# Reading mutations in a minibinder against a phosphoesterase

The target is a phosphoesterase from Bacillota: MRILVVSDTHGNYPLLARVIKAAGRIDLFIHAGDSGRDLTALTRDFPGLALKAVAGNCDLYSDLPRELLFQAGGHRLFLTHGHRYRVKWDLLRLSLEGQERQAEVVIFGHTHAPLINYDQGILFFNPGSLYRNSTGERPSYGWLEIGPDGIQPRIEFIAAKKCGAGV

The starting binder, our first baseline: SAKEELRRRLRAMRHRLFRAQRKFLKRVLDAPPRNQRVFQLGEDRFLIIYRDPNGRIYFIEITFGKDSVNVLVYRYREI

Modelled complex:
């Protein structure tokens, strides 16, 4: 099972669409919040894409849920933007919530910093931002690949483009 | 060597990783030297540059804490 995870796209739909087109097989697409109007465009252009999404702190008046608890590939996933758990300060509150919900994976955004962290039997996964990462790194997204041996997380940074047509 | 030190540290912390990641890291570290290189960037920080069988290049940053291990697997994608 291949899960594509993005967050904090902030209106950079052209890059989001290119990521999806280049992704190959996507069994589930996850957006961890601060999507602006990008999900409206995404559902227009990719109507068959299985989607889970939550509202971020910048998604004012959104119809998206604030958080989701669901099963994927036989694992319990907790999806939140993270701002309600003060993830910019530390992960303590989010970790306590993940334990309370018996989550195996906690997916979040908000920090604009990609993260893969294992703590107390929980995978904490932040794909970073497809708009602008706070670390100075290129825009990023993530994969969760689920197989017989469990979950393999990975971050993808968007490479700098080669020189223009003059090459 | 940085690779031998990394193997020792990962073995000591194996309970802090999922089985899939332990299997992935073993495959990476068992790859021929032309397909993986291990750098020690600090006392508790390691980098692996890995080429998989399909020619894809991965970067694996490993940071050891007191009771934790952080494994960031990433690559650069042209799209």
């Amino acid at each position: 099972m291949r899960i594509l995870v993005v967050s904090d796209t902030h209106g950079n739909y052209p890059l989001l669409a290119r990521v999806i087109k280049a992704a190959g097989r996507i069994d589930l697409f996850i957006h961890a919040g601060d999507s602006g109007r990008d999900l409206t465009a995404l559902t227009r252009d990719f109507p068959g894409l299985a989607l889970k999404a939550v509202a971020g702190n910048c998604d004012l008046y959104s119809d998206l849920p604030r958080e989701l608890l669901f099963q994927a590939g036989g694992h319990r996933l907790f999806l939140t933007h993270g701002h309600r758990y003060r993830v910019k300060w530390d992960l303590l509150r989010l970790s306590l919530e993940g334990q309370e919900r018996q989550a195996e994976v906690v997916i979040f955004g908000h920090t604009h910093a990609p993260l893969i962290n294992y703590d107390q039997g929980i995978l904490f996964f932040n794909p970073g931002s497809l708009y602008r990462n706070s670390t100075g790194e290129r825009p990023s997204y993530g994969w969760l690949e689920i197989g017989p041996d469990g979950i393999q997380p990975r971050i993808e940074f968007i490479a700098a483009k080669k020189c223009g047509a003059g090459v | 060597s940085a690779k031998e030190e990394l193997r020792r540290r990962l073995r000591a912390m194996r309970h802090r990783l999922f089985r899939a990641q332990r299997k992935f890291l073993k495959r990476v570290l068992d790859a021929p030297p032309r397909n993986q290189r291990v750098f020690q960037l600090g006392e508790d920080r390691f980098l692996i540059i890995y080429r998989d069988p399909n020619g894809r290049i991965y970067f694996i940053e490993i940071t050891f804490g007191k009771d934790s291990v952080n494994v960031l697997v990433y690559r650069y994608r042209e799209i």

All structures and outcomes here come from computation, and none has been measured in an experiment.

## Strand 4 and helix 2 of the binder

What is the expected binding outcome of Val73Trp/Arg77Ile?

Prediction: Probably diminished binding, so the baseline stays. Both positions lie in strand 4 and keep their backbone hydrogen bonds to the target. Trp73 adds packing on target Arg154, while Ile77 trades arginine's hydrogen bond to the target Ala22 backbone for packing on Tyr141 and Ile158. These contacts do not readily explain the decline, and neither mutation can be blamed alone.

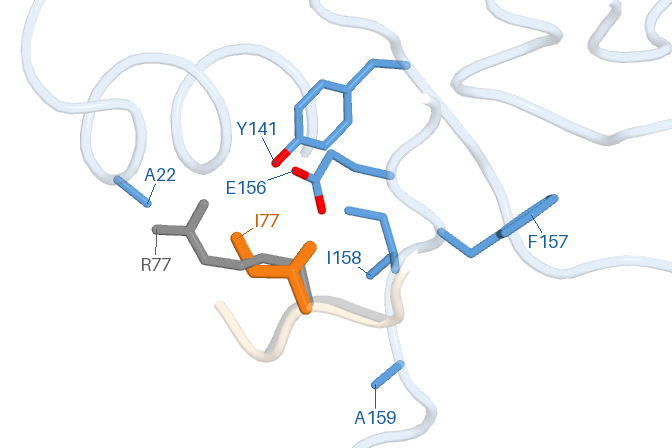
Arg77Ile, with the old side chain in gray, the new one in orange and target residues, including Ala22, Tyr141 and Ile158, in blue. Only one of the repeated predictions is pictured each time, with dashes for its possible hydrogen bonds; some don't hold up in repeat predictions, and the text doesn't count them.

Does Lys23Arg strengthen binding to the target?

Prediction: No, binding stays about the same, and Lys23 is kept. From helix 2, the lysine lies against target Asp149 and forms a salt bridge with it. Arginine, also long and positively charged, reproduces both interactions, which probably explains the tie.

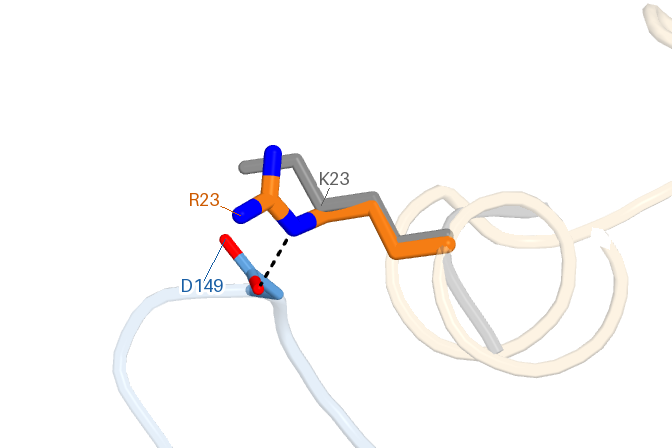
Lys23Arg beside target Asp149.

At a best estimate, does Lys23Asn strengthen, weaken or preserve binding?

Prediction: Preserves it, by this estimate, and the baseline is unchanged. The shorter, neutral asparagine loses the salt bridge to target Asp149 and finds no lasting contact in its place. That bridge therefore seems to contribute little, as is common when water competes for the charges.

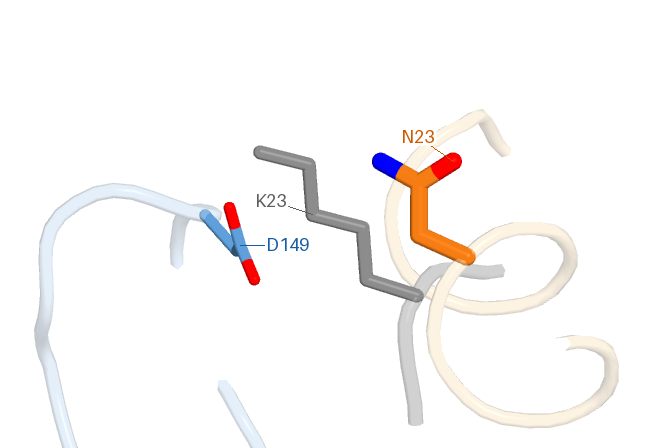
Lys23Asn beside target Asp149.

What is Ala20Asn expected to do to binding?

Prediction: Probably diminish it, so alanine stays. In helix 2, Ala20 rests against target Asp149, and their backbones share a hydrogen bond. Asparagine loses both contacts and bonds to the backbone of target Ile151 instead. A small side chain may be what lets the helix approach this target loop closely.

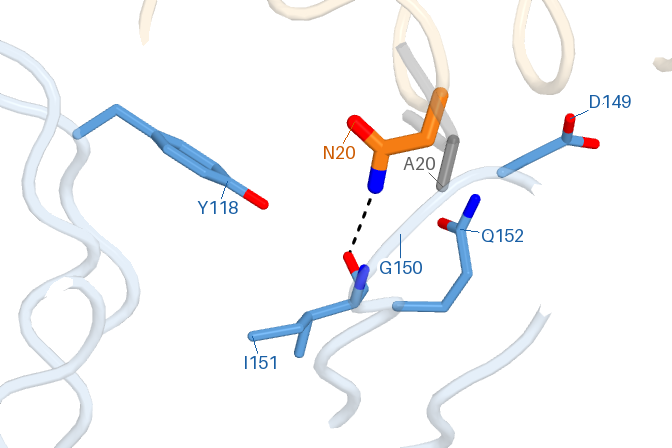
Ala20Asn with target Asp149, Gly150, Ile151 and Gln152.

## The binder's C-terminus and the adjoining strand

Does Ile79Trp make the binder hold the target more tightly?

Prediction: No, binding gets much weaker, and the mutant is set aside. The binder's terminal Ile79 nestles among target Arg18, Val19, Ala22 and Ile158, with a hydrogen bond from its backbone to Arg18. With tryptophan, the binder cannot be placed reliably on the target. The double ring may be too large for this spot between helix and strand.

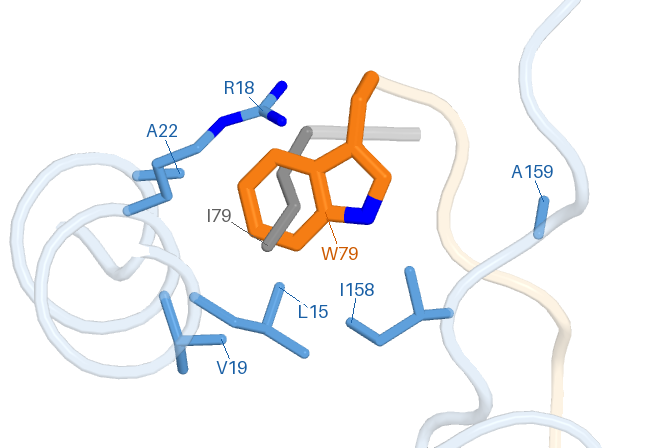
Ile79Trp with target Arg18, Val19, Ala22 and Ile158.

Would you estimate that Arg77Trp strengthens, weakens or preserves binding?

Prediction: Weakens it greatly, by this estimate, so the baseline holds. Binder Arg77 pairs its backbone with target Phe157 and Ala159 and also bonds to the backbone of Ala22. The mutant gives no trustworthy bound structure, leaving its contacts unknown. One possibility is that a broad, rigid ring cannot fit where flexible arginine does.

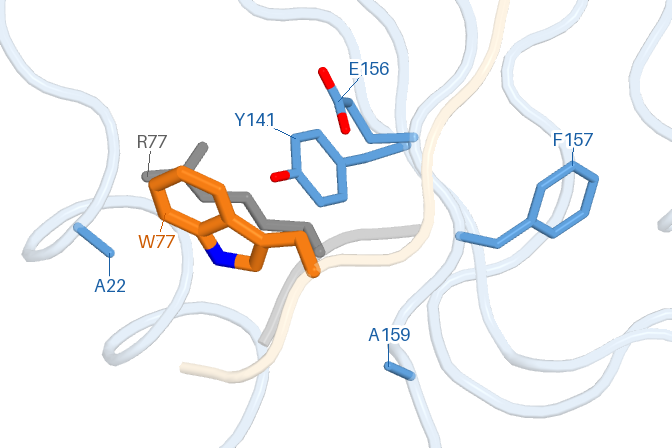
Arg77Trp with target Ala22, Tyr141, Phe157 and Ala159.

What binding outcome should we expect from Leu72Pro?

Prediction: Probably greatly diminished binding, and leucine is retained. Binder Leu72 touches target Ile116 and Ile155, whereas proline reaches only Ile116. Proline also lacks a backbone NH and restricts the chain's shape, so distortion of strand 4 may matter more than the missing contact.

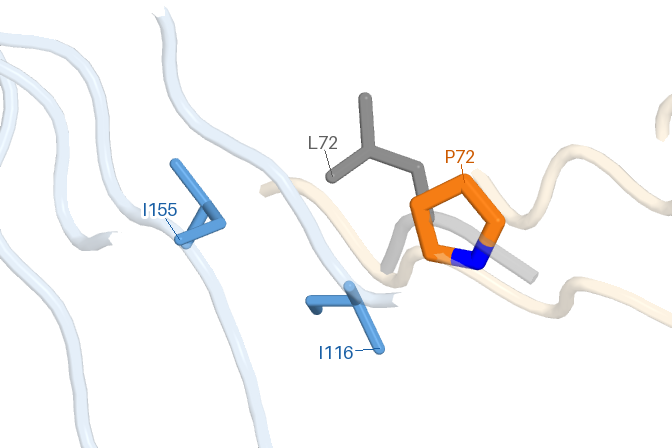
Leu72Pro with target Ile116 and Ile155.

Does Ala20Arg/Arg75Leu strengthen binding?

Prediction: No, binding gets far weaker, and neither mutation is kept. In the baseline, Ala20 sits against target Asp149, while Arg75 forms a salt bridge with target Glu156 despite lying near the positive Arg154. The mutant's placement is too uncertain to interpret. Crowding at position 20 and loss of the bridge at 75 are both plausible causes.

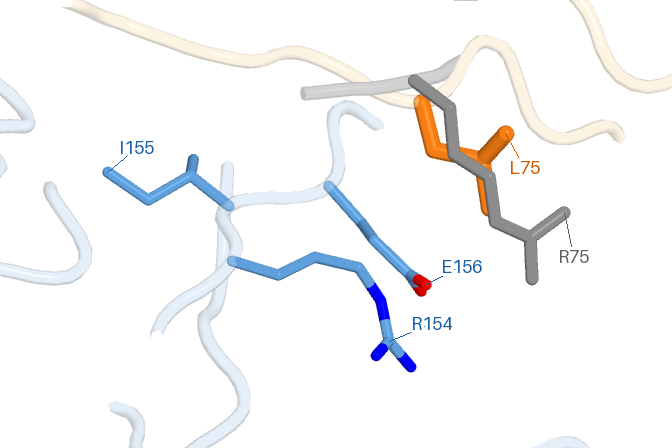
Arg75Leu with target Arg154, Ile155 and Glu156.

Is Tyr76Met/Ile79Phe likely to strengthen, weaken or preserve binding?

Prediction: Weakens it sharply, by this estimate, so the baseline stands. Met76 keeps tyrosine's contact with target Phe157 and adds Ala159. Phe79 touches the same target residues as isoleucine, plus Leu15, but loses the backbone hydrogen bond to Arg18. An aromatic ring may displace the terminus, though the two effects cannot be separated. Wider contact need not mean a better fit.

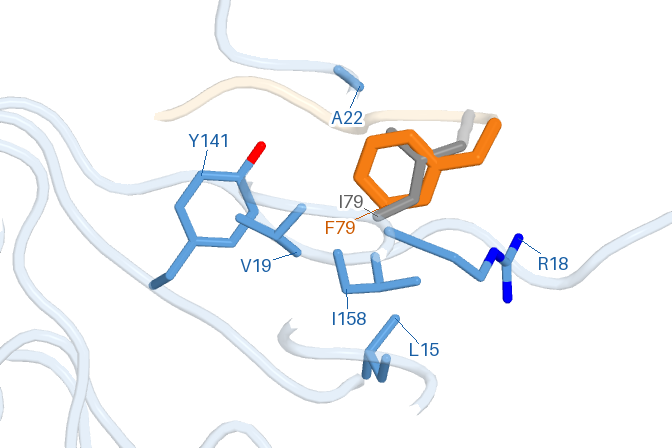
Ile79Phe with target Leu15, Arg18, Val19, Ala22 and Ile158.

## Around target Tyr118 and Pro153

What is the expected binding outcome of Gln21Tyr/Tyr58Phe?

Prediction: Probably improved binding, and this mutant becomes the baseline. In helix 2, Gln21 lies against target Tyr118 and Pro153, whereas tyrosine contacts Ile116 and Pro153. In strand 3, Phe58 lacks tyrosine's hydroxyl but still rests on target Arg154. More nonpolar surface may suit these partners, although neither mutation can take the credit alone.

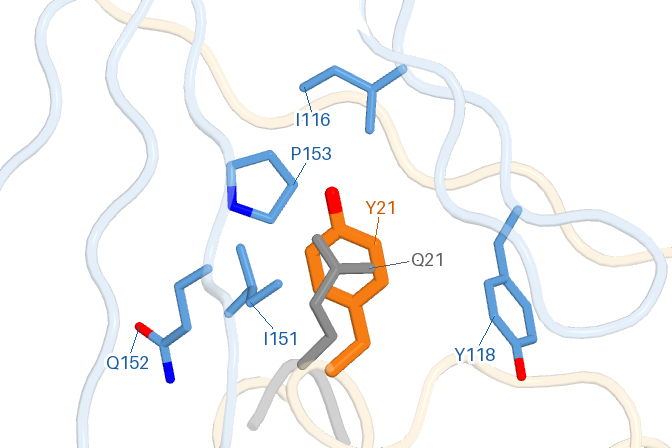
Gln21Tyr with target Ile116, Tyr118 and Pro153.

Does Phe18His/Tyr74Phe strengthen the binding of this baseline?

Prediction: No, binding gets weaker, and the pair is dropped. From a binder loop, Phe18 reaches target Tyr118, Leu123 and Ile151, but the smaller, more polar histidine meets only Tyr118. Phe74 keeps tyrosine's contacts with target Ile155 and Phe157. The contacts hint at lost hydrophobic packing at position 18, without ruling out a cost at 74.

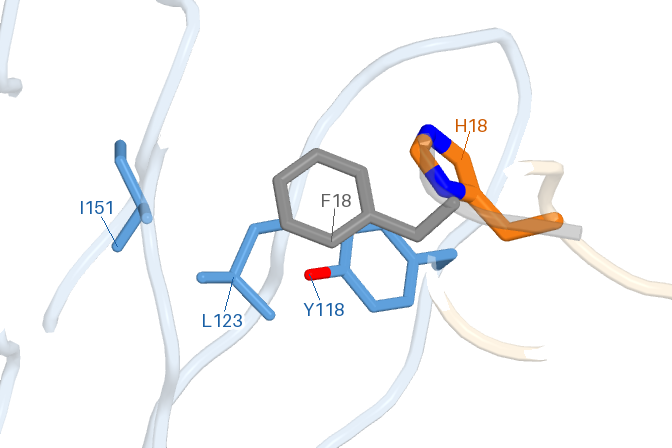
Phe18His with target Tyr118, Leu123 and Ile151.

What is your best estimate for Phe18Pro/Tyr74Arg: stronger, weaker or preserved binding?

Prediction: Much weaker, by this estimate, so the baseline remains. Pro18 keeps target Tyr118 but gives up Leu123 and Ile151. Arg74 still touches target Phe157 and gains a salt bridge to Glu137, yet loses Ile155. The new charge pair apparently cannot offset reduced nonpolar packing at the two sites.

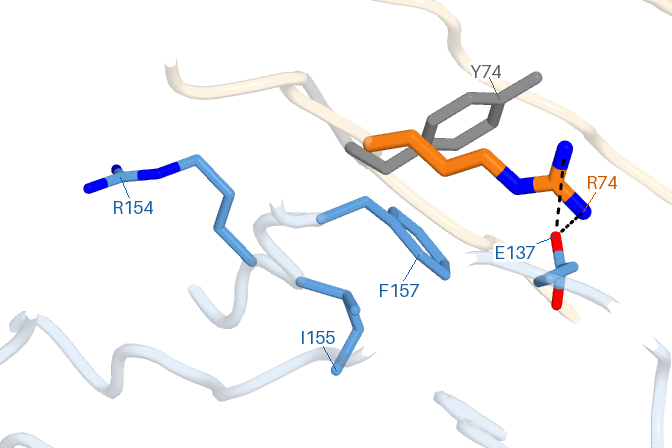
Tyr74Arg with target Glu137, Ile155 and Phe157.

## Along the paired strands

How is binding expected to respond to Arg75Pro/Glu78Leu?

Prediction: It probably falls steeply, and the mutant is not kept. Binder Arg75 makes backbone hydrogen bonds with target Ile155 and Phe157, while Glu78 only grazes target Ala159 and Lys162. No dependable complex emerges for the mutant. Proline cannot donate a backbone hydrogen bond or replace the salt bridge to target Glu156, making it a reasonable but unproven suspect.

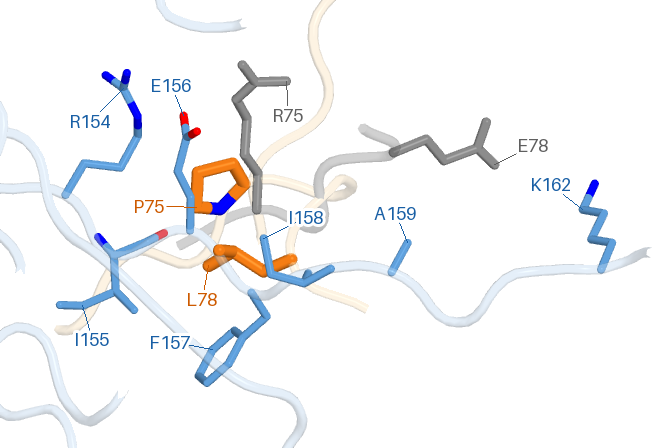
Arg75Pro/Glu78Leu laid onto the baseline's pose, with target Ile155, Glu156, Phe157, Ala159 and Lys162.

Does Asn70Leu strengthen binding to the target?

Prediction: No, binding stays about the same, so Asn70 remains. This strand 4 asparagine only brushes target Ile116 and Asn117. Leucine settles against Asn117, but a polar partner may offer little reward for a hydrophobic side chain.

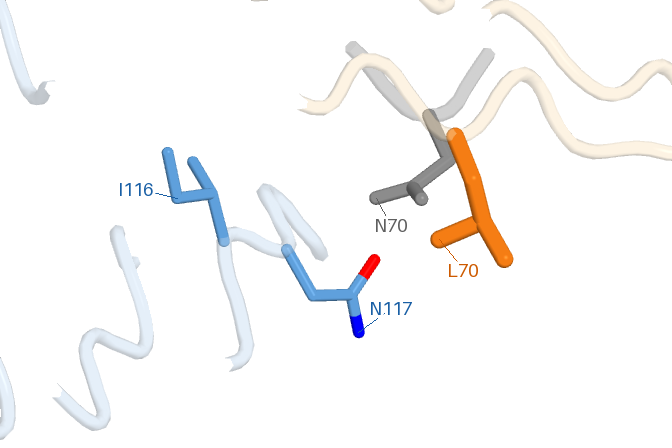
Asn70Leu with target Ile116 and Asn117.

At a best estimate, does Arg77Val strengthen, weaken or preserve binding?

Prediction: Strengthens it, by this estimate, and Val77 joins the baseline. Arginine's hydrogen bond to target Ala22 goes, as does the salt bridge it makes to Glu156 in this background. Valine keeps the backbone pairing and packs against target Tyr141, Glu156 and Ile158. Its compact, beta-branched shape favors strands and may fit where tryptophan does not. The similar isoleucine appears only alongside Val73Trp, so that earlier decline could reflect either the partner mutation or isoleucine's extra bulk.

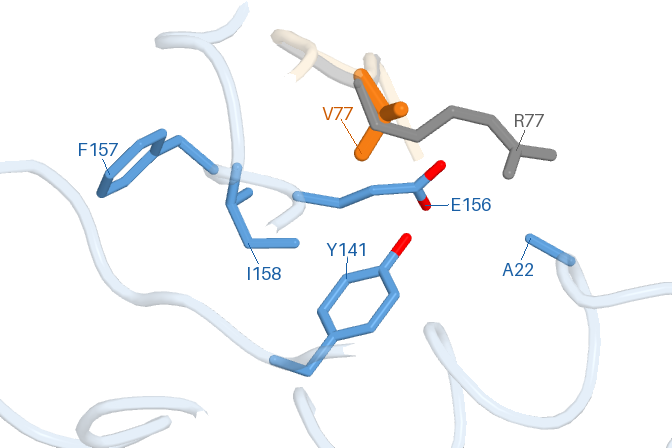
Arg77Val with target Ala22, Tyr141, Glu156 and Ile158.

## Helix 2 and the loop before it

What is the expected binding outcome of Tyr21Met?

Prediction: Probably greatly improved binding, making this mutant the baseline. Just before the mutation, binder Tyr21 contacts only target Pro153. Methionine reaches Tyr118, Gln152 and Pro153, and its backbone bonds to Gln152. Next door, binder Ala20 regains its packing and backbone bond with target Asp149. A flexible nonpolar chain seems to let the helix seat better than a rigid ring does.

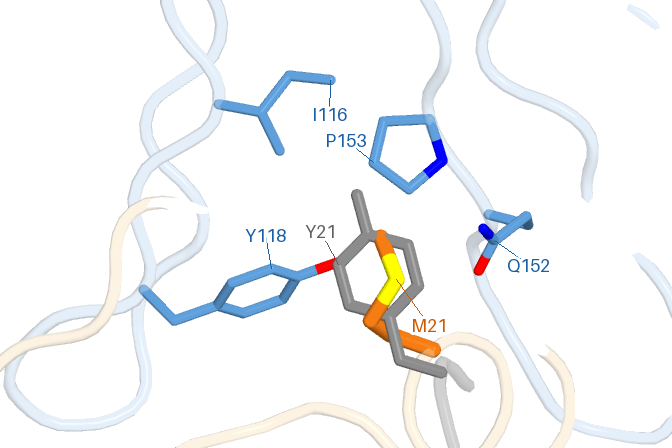
Tyr21Met with target Tyr118, Gln152 and Pro153.

Does Leu17Pro tighten binding?

Prediction: No, binding stays about the same, and Leu17 is retained. In this binder loop, leucine touches target Tyr118, while proline also reaches Gly121, Ile122 and Leu123. Binder His15 gains contacts too, but Phe18 loses target Leu123 and Ala20 loses target Gln152. The gains and losses may simply cancel.

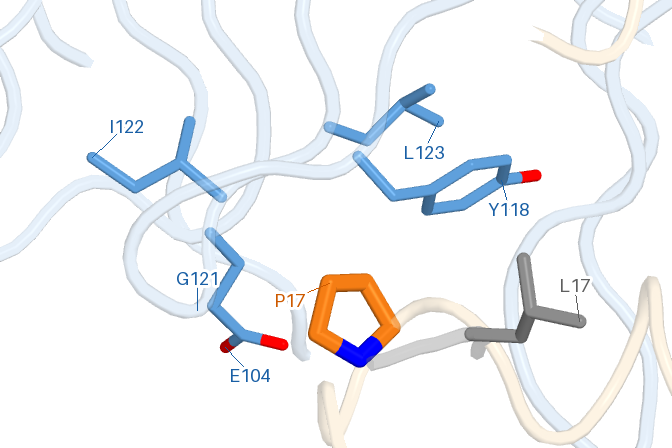
Leu17Pro, with the old binder laid onto the new pose, near target Tyr118, Gly121, Ile122 and Leu123.

Would you estimate that Phe18Ser/Val71Trp strengthens, weakens or preserves binding?

Prediction: Weakens it greatly, by this estimate, and the baseline is kept. Here binder Phe18 covers target Tyr118, Gly121, Ile122 and Leu123, of which serine retains only Tyr118. In strand 4, Trp71 leans on target Ile116 but loses valine's backbone bond to that residue and its contact with Tyr118. Reduced packing, disturbed strand pairing or both could be responsible.

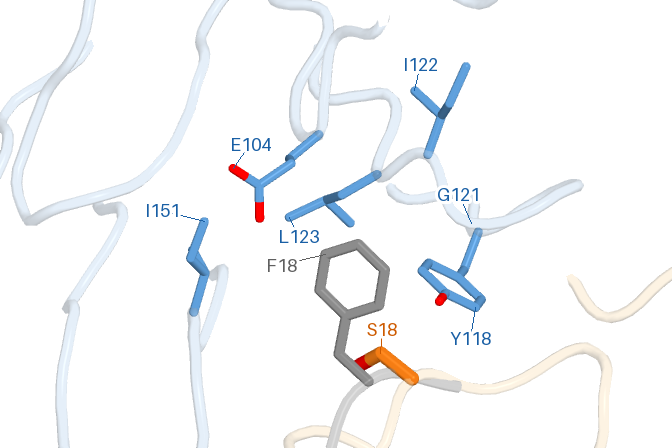
Phe18Ser with target Tyr118, Gly121, Ile122 and Leu123.

## The interface as a whole

The best design in the series carries Gln21Met/Tyr58Phe/Arg77Val and is predicted to bind far better than the start.

Its sequence: SAKEELRRRLRAMRHRLFRAMRKFLKRVLDAPPRNQRVFQLGEDRFLIIYRDPNGRIFFIEITFGKDSVNVLVYRYVEI

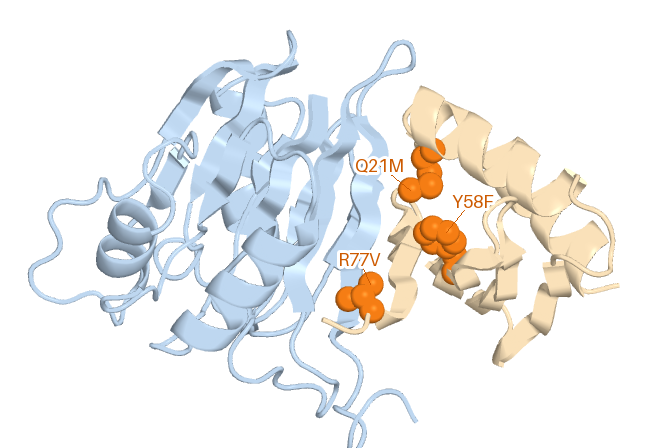
The whole final complex, with the target in pale blue, the binder in pale orange and the side chains that differ from the start as orange spheres.

The predictions favor a binder whose strand 4 pairs with the target's backbone: Val69 and Val71 with target Tyr118 and Ile116, and Val73, Arg75 and Val77 along target Ile155 to Ala159. They favor compact valine at 77 and aliphatic isoleucine at 79. Leucine at 72, an aromatic ring at 74 and arginine at 75 are worth retaining, though the evidence for the latter two comes from double mutants.

Around target Tyr118 and Asp149 to Pro153, the favored binder side chains are a large hydrophobic one at 18 (also judged from double mutants), a small one at 20 and flexible methionine at 21. Phe58 is carried along without a separate test, and positions 17, 23 and 70 tolerate the substitutions tried.

The predictions argue against proline in strand 4, bulky aromatics at 77 or 79, and changes that sacrifice backbone pairing along that strand. An added contact or salt bridge is best weighed against what the residue and its neighbors give up to make it.